Mutations in a nanobody designed against BolA

The target is the cell division protein BolA from Gammaproteobacteria.

Target sequence: METNQVETLLKDALSLDEIIVKANGSHYEVIAVGTCFDGLRRLKREQLIYGPLMDTIKDGTIHAVSIRAFTPDEWQKERKFILPQ

Starting nanobody (numbered sequentially along the chain): QVQLVESGGGLVQAGDSLRLSCAASGRDDDDNIGGWFRQALGKEREFVAVIFLFVGSPYYTDSVKGRFTISRDNAKNTVYLQMNSLKPEDTAVYYCARIKLSYIDFDNLENNVDYWGQGTQVTVSS

Modelled complex:
Amino acid sequence: METNQVETLLKDALSLDEIIVKANGSHYEVIAVGTCFDGLRRLKREQLIYGPLMDTIKDGTIHAVSIRAFTPDEWQKERKFILPQ
Amino acid sequence: QVQLVESGGGLVQAGDSLRLSCAASGRDDDDNIGGWFRQALGKEREFVAVIFLFVGSPYYTDSVKGRFTISRDNAKNTVYLQMNSLKPEDTAVYYCARIKLSYIDFDNLENNVDYWGQGTQVTVSS
């Protein structure tokens, strides 16, 4: 599955400011930024991201997912440590 | 610590329904993934169903899709497995589980389990 298709699924389901998807085979890394994560602990934020992906997981296109979810304020502090410059 | 207690197993005939319950005690909350696995005699334990306890999204192994429904009641810290149209091949010990890891390998869900129940026997006669 193309990474832009994963991005579209998540953008359609969630109010995200930014999304970055990387793929290595069937292993996907998702970085999502949005106010929908305000007040949520990490594992709850991850569940919000897994929800829209469940059909793709069910059909075997996605075998493993690594998720990092940030509020916009958190992302401003963290992006330079995570993204290559 | 989380302690998981299964109930609702038994002996039924093919085509019957059963509902399994998994009550959690101790420090359990809706950050977890709840699940059911099963082990038939002489076989490896296999994934049956999981549910993300916060959002309620379910995920099933292919052989139970359309027949089994996983659900949760977070107020009771309980996960349910409704098993309809039971077949003899559904005969197994059913284990409830909790997964707290953030990285999930959906091909190897059993390796991600943090807490297991003791199991309840389900036997489906033809």

Every structure and binding outcome described here is a computational prediction rather than a measurement.

1. The variant with N32->Y in CDR1 and V55->I in CDR2 is thought to be better able to bind the target than the starting design. Both positions give up a backbone hydrogen bond to target Q47. Y32 only grazes that residue, while I55, like the smaller valine, packs against target Q47 and L48. In CDR3, S102 loses a backbone hydrogen bond to target Y50, and F106 its packing on target H63. These contacts do not explain the gain, and neither mutation can be credited alone. The variant becomes the parent.

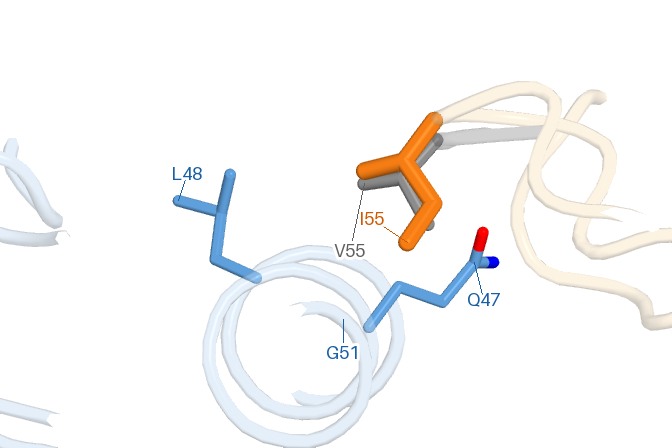
V55->I beside target Q47, L48 and G51, with the old side chain in gray, the new one in orange and target residues in blue. Here and below, any dashes link polar atoms that lie close in one sampled model; some don't hold up in repeat predictions, and the text doesn't count them.

2. The predicted effect of F52->T and F54->Y in CDR2, with D105->L in CDR3, is a large reduction in binding relative to the parent. In the parent, F52 lies against target Q47, Y50 and M54, and F54 against target L40, K44, Q47 and L48, whereas D105 hardly reaches target H63. The variant cannot be placed with confidence. Removing one ring and adding a hydroxyl to the other may spoil a largely nonpolar fit, although the three effects cannot be separated. The parent is kept.

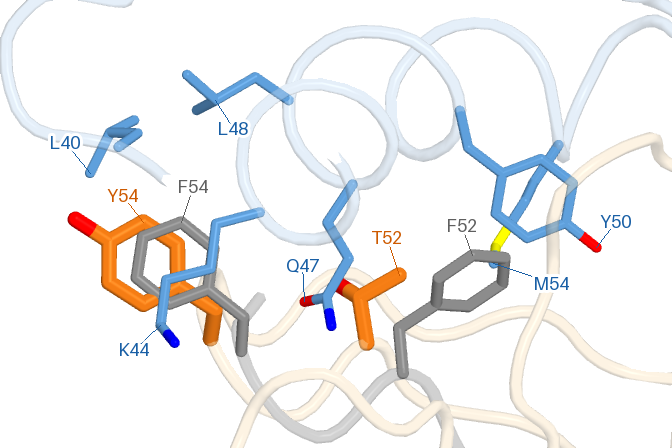
F54->Y and F52->T with target L40, K44, Q47, L48, Y50 and M54.

3. Carrying F54->P and S102->E, the binder is expected to be impaired in binding relative to the parent. No reliable pose emerges, so only the old contacts offer clues. Proline removes the ring that covers target L40 and L48, and it constrains the CDR2 backbone. Glutamate puts a longer, charged side chain where serine sits loosely near target R42, L43 and E46, and E46 might repel it. Neither mutation is retained.

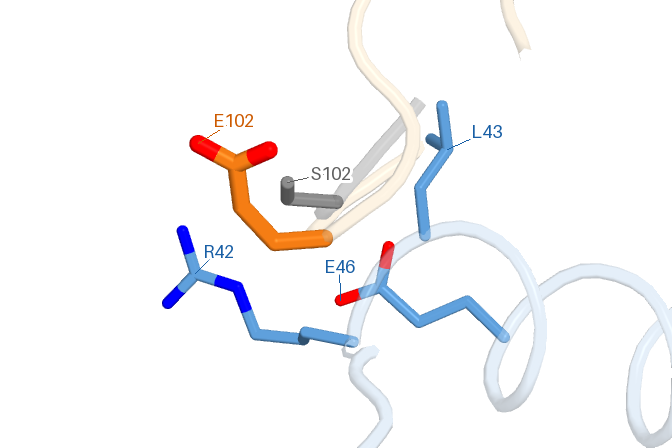
S102->E with target R42, L43 and E46.

4. For the I104->W variant, predicted binding persists essentially unchanged. In CDR3, I104 packs on target Y50 and forms a backbone-to-backbone hydrogen bond with the target's strand residue V65. Tryptophan gives up that bond, gains a backbone hydrogen bond to Y50 and spreads onto target M54 and I57. However, binder Y103 loses its packing on target V65 and S66, and binder F54 on target Q47. Gains on the helix appear to offset these losses, and the parent stays.

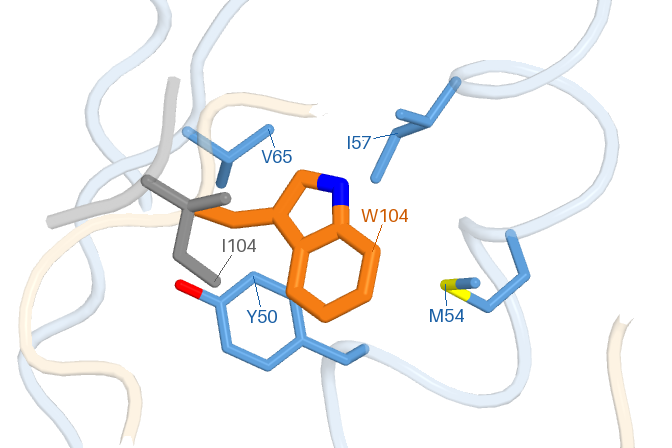
I104->W with target Y50, M54, I57 and V65.

5. The F106->I variant is thought to be about as able to bind the target as the parent. The phenylalanine rests on target Y50, M54 and I57, whereas isoleucine packs on target K58 instead. Binder Y103 loses its hydrogen bond to target H27 and its packing on S66, and binder F54 again leaves target Q47. An aromatic ring at 106 thus seems dispensable in this parent, though the contacts do not show what compensates. The mutation is not adopted.

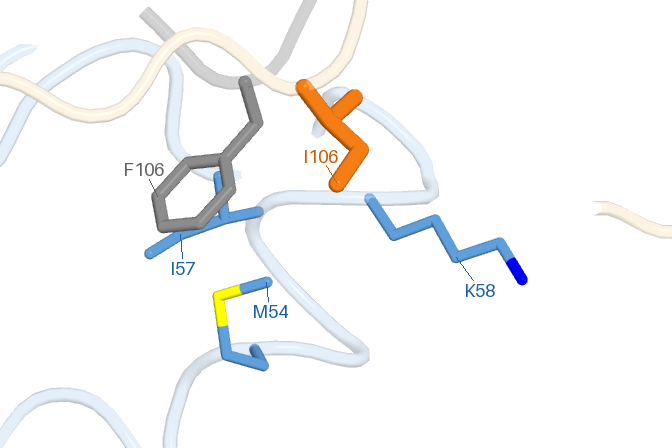
F106->I with target M54, I57 and K58, the old binder superimposed on the new pose.

6. Judged against the parent, the computed effect of L53->Q and F106->V is a reduction in binding. L53, in CDR2, has only slight contact with target Q47, while F106 covers target Y50, M54 and I57. The variant's pose is too uncertain to give new contacts. Since isoleucine is tolerated at 106, loss of the ring alone is an unlikely cause. Valine may be too small, or a polar residue at 53 may unsettle the loop. Both mutations are discarded.

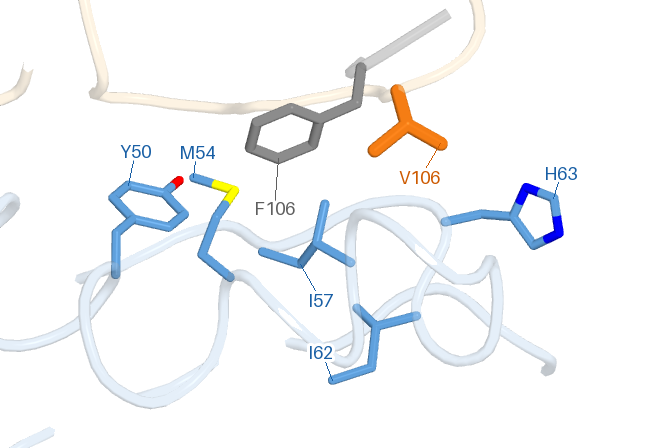
F106->V with target Y50, M54, I57, I62 and H63.

7. Carrying P58->T in CDR2, the binder is predicted to be improved in binding over the parent. The proline makes no lasting contact with the target, but T58 forms a backbone hydrogen bond to target K58. In CDR3, L101 also gains packing on target Q47 and Y50. Threonine may permit a loop shape that the proline ring excludes, seating the binder better along the helix. This variant is the new parent.

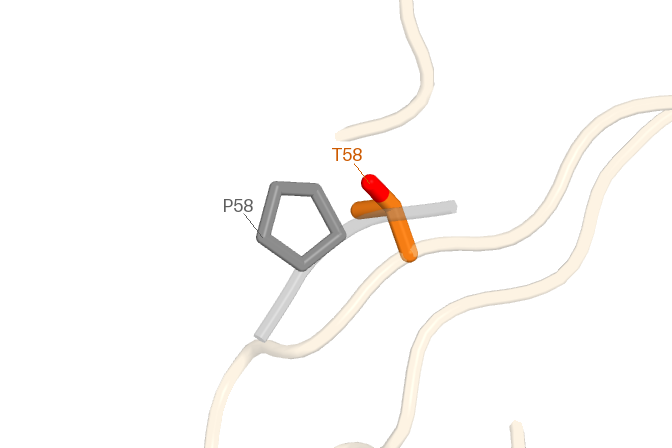
P58->T, with no target residue near enough to be drawn.

8. With L101->F, I104->L and D107->R, all in CDR3, binding to the target probably improves. L101 packs on target L43, E46, Q47 and Y50 and has a backbone hydrogen bond to Y50, whereas F101 merely brushes E46. Binder S102 regains its own bond to Y50. L104 preserves the isoleucine's packing on Y50 and its backbone pairing with target V65. Where D107 hydrogen-bonds to target H63 alone, the longer arginine bonds to both H27 and H63 and packs on the latter. This bridge is a plausible source of the gain, but it is not tested separately. All three mutations enter the parent.

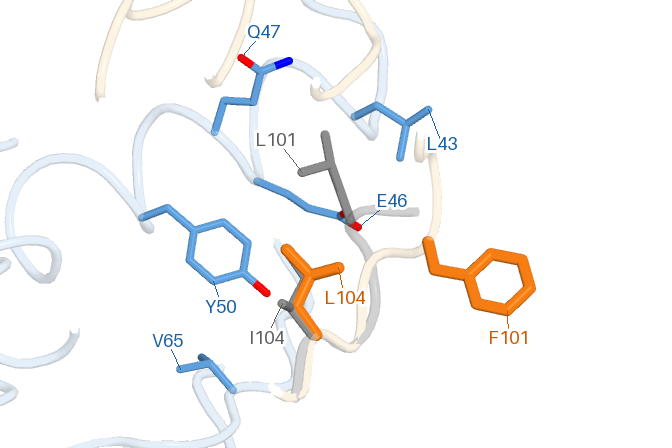
I104->L and L101->F with target L43, E46, Q47, Y50 and V65.

9. The variant with S102->G and F106->Y is thought to be far less able to bind the target. Glycine loses the serine's packing on target E46 and the backbone hydrogen bond to Y50. Tyrosine shifts toward target M54 and K58, keeping I57 but abandoning Y50 and the backbone pairing that F106 makes with target H63 in this parent. Binder Y32, Y59 and Y60 gain hydrogen bonds, which apparently cannot make up for a loosened CDR3. The parent is unchanged.

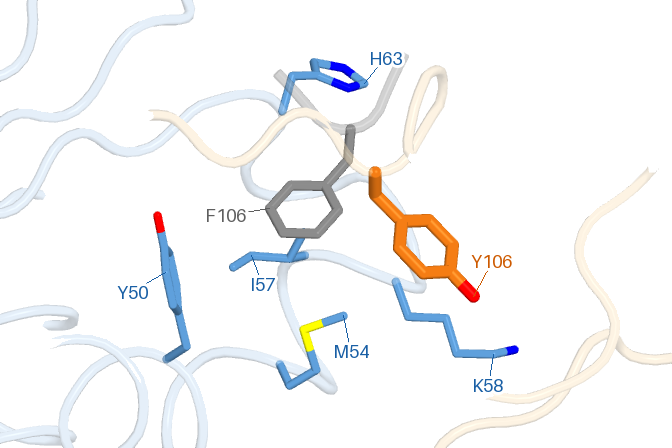
F106->Y with target Y50, M54, I57, K58 and H63.

10. The modelled effect of D30->K in CDR1 is weaker binding than the parent's. D30 forms a salt bridge with target K44. Lysine keeps the backbone hydrogen bond to target Q47 but loses the bridge, placing a positive charge near another, which probably accounts for the decline. Binder D28, D31 and S102 also lose contacts, while F101 packs more widely. The aspartate is retained.

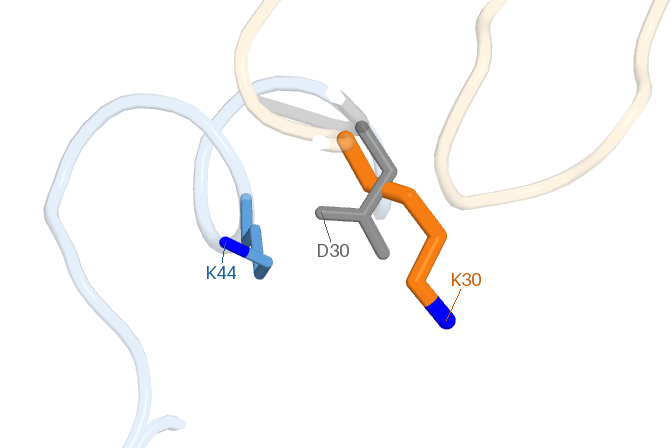
D30->K with target K44.

11. Carrying Y32->H, the binder is expected to be severely impaired in binding relative to the parent. Both side chains make only marginal contact with target Q47. Elsewhere, binder D29 gains a salt bridge to target R41 and I55 a backbone hydrogen bond to Q47, while D28 leaves R41 and S102 loses its bond to target Y50. These exchanges hardly explain so large a drop. Tyrosine may instead support the binder's own loops, and it stays in the parent.

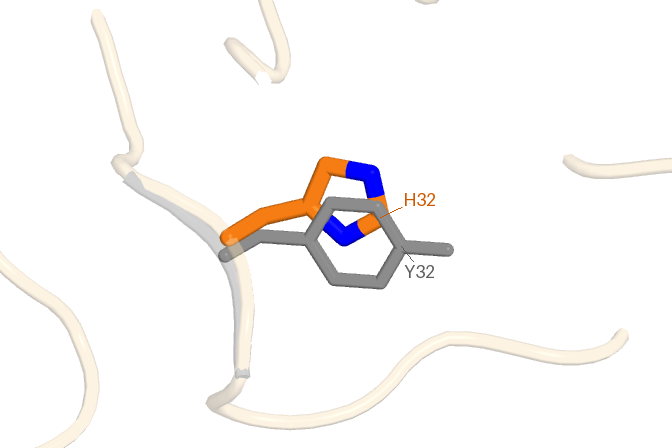
Y32->H, with no target residue within drawing range.

12. For the Y59->W variant, binding to the target probably deteriorates. In CDR2, Y59 packs against target M54, I57 and K58. Tryptophan keeps the last two but loses M54, and the bond between binder S102 and target Y50 disappears. The larger ring seems to fit this stretch of helix less well, so the mutation is dropped.

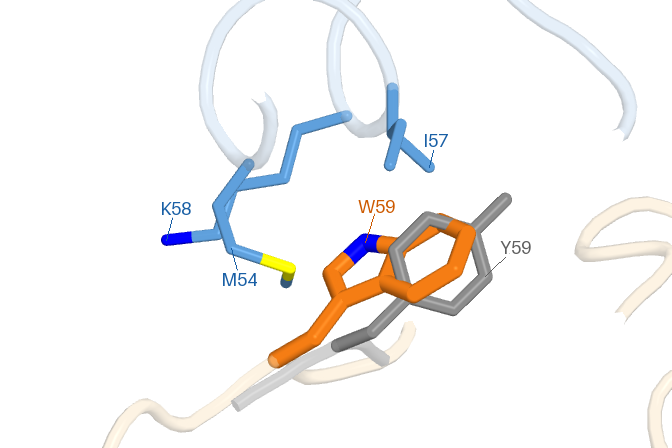
Y59->W with target M54, I57 and K58.

13. The variant with D28->S in CDR1 and T58->G in CDR2 is thought to bind much less well than the parent. D28 packs on target R41 and T58 has its backbone hydrogen bond to target K58, but neither replacement holds a steady contact. Binder D29 picks up a salt bridge to R41, and S102 loses its bond to target Y50. Less negative charge near R41 and a more flexible CDR2 could both contribute. The parent stands.

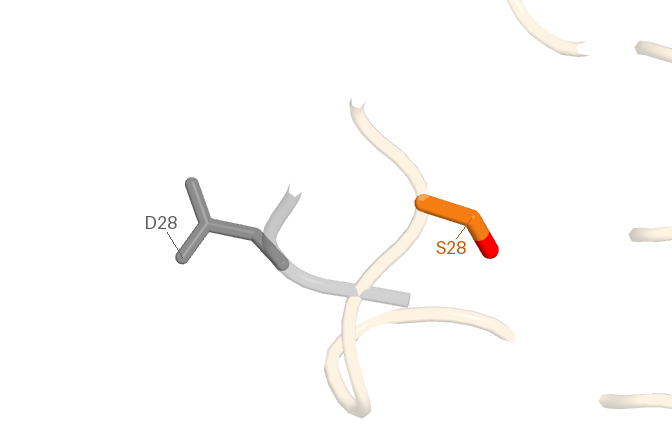
D28->S, with the old binder superimposed on the new pose and no target residue close enough to draw.

14. The predicted effect of I55->V and F101->L, both returns to starting residues, is a large reduction in binding. Valine keeps the packing on target Q47 and L48 and adds a backbone hydrogen bond to Q47. Leucine packs on target E46, Q47 and Y50, where phenylalanine scarcely makes contact. The cost may lie elsewhere, since binder D28, K100 and S102 lose their contacts with target R41, L43 and Y50, respectively. More contact at the mutated sites need not mean a better interface, and neither reversion is kept.

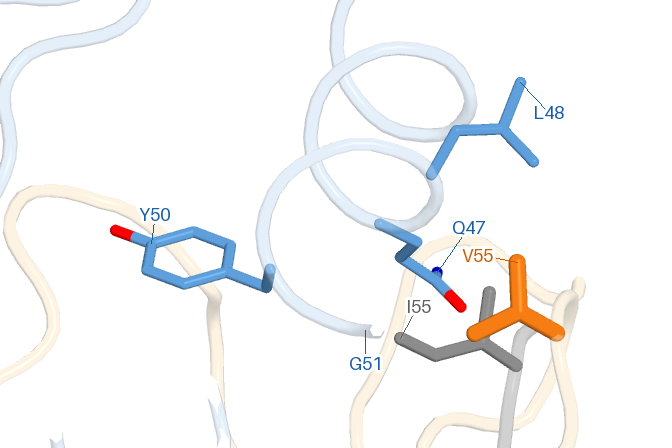
I55->V with target Q47, L48, Y50 and G51.

15. Carrying S57->L in CDR2 and D105->L in CDR3, the binder is computed to be greatly impaired in binding. Leucine at 57 extends the serine's packing on target M54 to G51. At 105, the aspartate's packing on target A64 gives way to a glancing contact with Y50. Binder F101 and F106 gain packing along the helix, while D28, F54 and S102 lose contacts. The added nonpolar bulk may displace the binder, though either leucine could be responsible. The parent is kept.

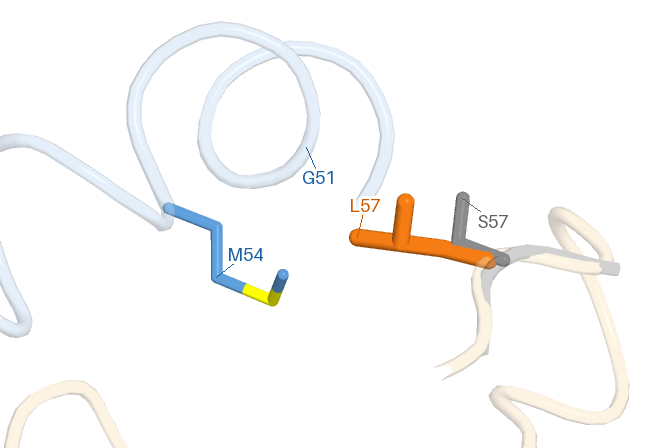
S57->L with target G51 and M54, the old binder superimposed on the new pose.

16. For the S102->M variant, binding probably weakens. Serine packs on target E46 and has a backbone hydrogen bond to Y50. Methionine loses both and only skims target R42, S66 and I67. Together with the glutamate and glycine variants, which each carry a second mutation, this suggests that a small polar side chain suits the site. Serine remains.

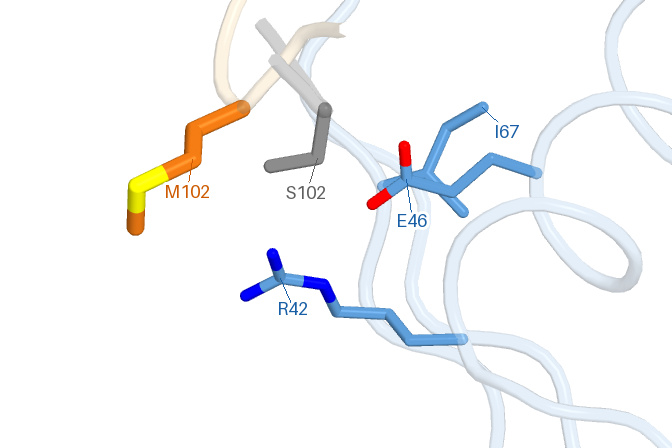
S102->M with target R42, E46 and I67.

17. The variant with T58->P and R107->E is thought to be far less able to bind the target than the parent. Proline forfeits the backbone hydrogen bond to target K58, undoing the mutation of round 7. Glutamate makes no stable contact where arginine bridges target H27 and H63. Binder F54, S102 and Y103 also lose contacts. Charge alone may not be the explanation, since aspartate at 107 does bond to H63 in an earlier parent. Neither mutation is adopted.

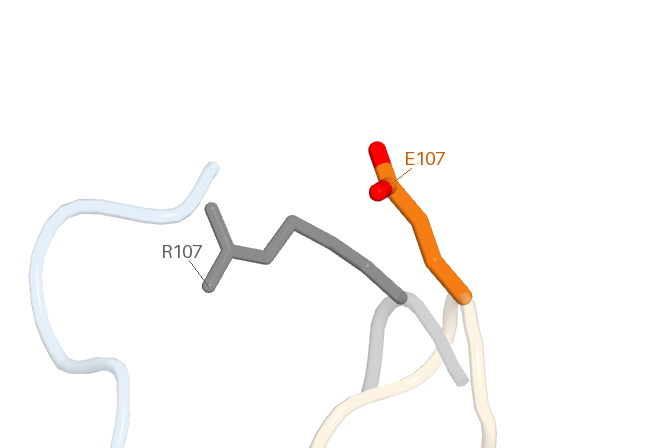
R107->E, with the old binder superimposed on the new pose and no target residue near enough to show.

The best design is that of round 8, which carries N32->Y, V55->I, P58->T, L101->F, I104->L and D107->R. It is predicted to bind far better than the starting design, with a confidently modelled interface.

Final sequence: QVQLVESGGGLVQAGDSLRLSCAASGRDDDDYIGGWFRQALGKEREFVAVIFLFIGSTYYTDSVKGRFTISRDNAKNTVYLQMNSLKPEDTAVYYCARIKFSYLDFRNLENNVDYWGQGTQVTVSS

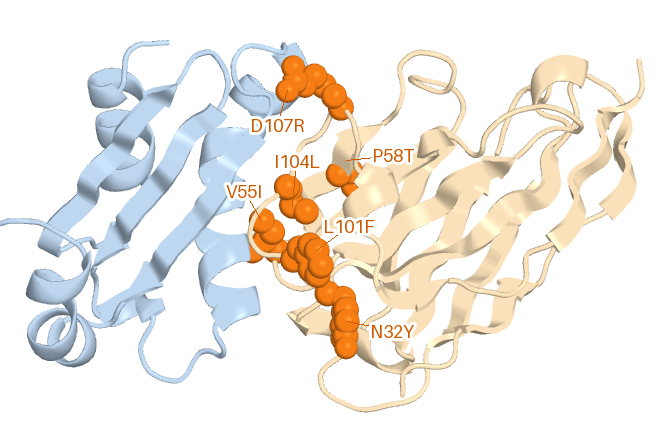
The final complex, with the target in pale blue, the binder in pale orange and side chains that differ from the start as orange spheres.

On this target, the predictions favor an acidic CDR1 facing target R41 and K44, with aspartates at binder positions 28, 30 and 31, and tyrosine rather than histidine at 32. In CDR2, they favor phenylalanines at 52 and 54 and isoleucine at 55 over the target surface around Q47, L48 and Y50, followed by threonine at 58 and tyrosine at 59 near target K58. In CDR3, the preferred arrangement has phenylalanine at 101, serine at 102 and Y103 lying on target A64 to S66. Nonpolar residues at 104 and 106, which tolerate some variation, cover target Y50 and pair through their backbones with target V65 and H63, while arginine at 107 spans target H27 and H63.

The predictions disfavor a positive charge at binder position 30, tryptophan at 59, methionine at 102 and proline at 58. With less certainty, because the mutations come in combination, they also argue against replacing the CDR2 phenylalanines, glycine at 58 or 102, leucine at 57 or 105, and glutamate at 102 or 107.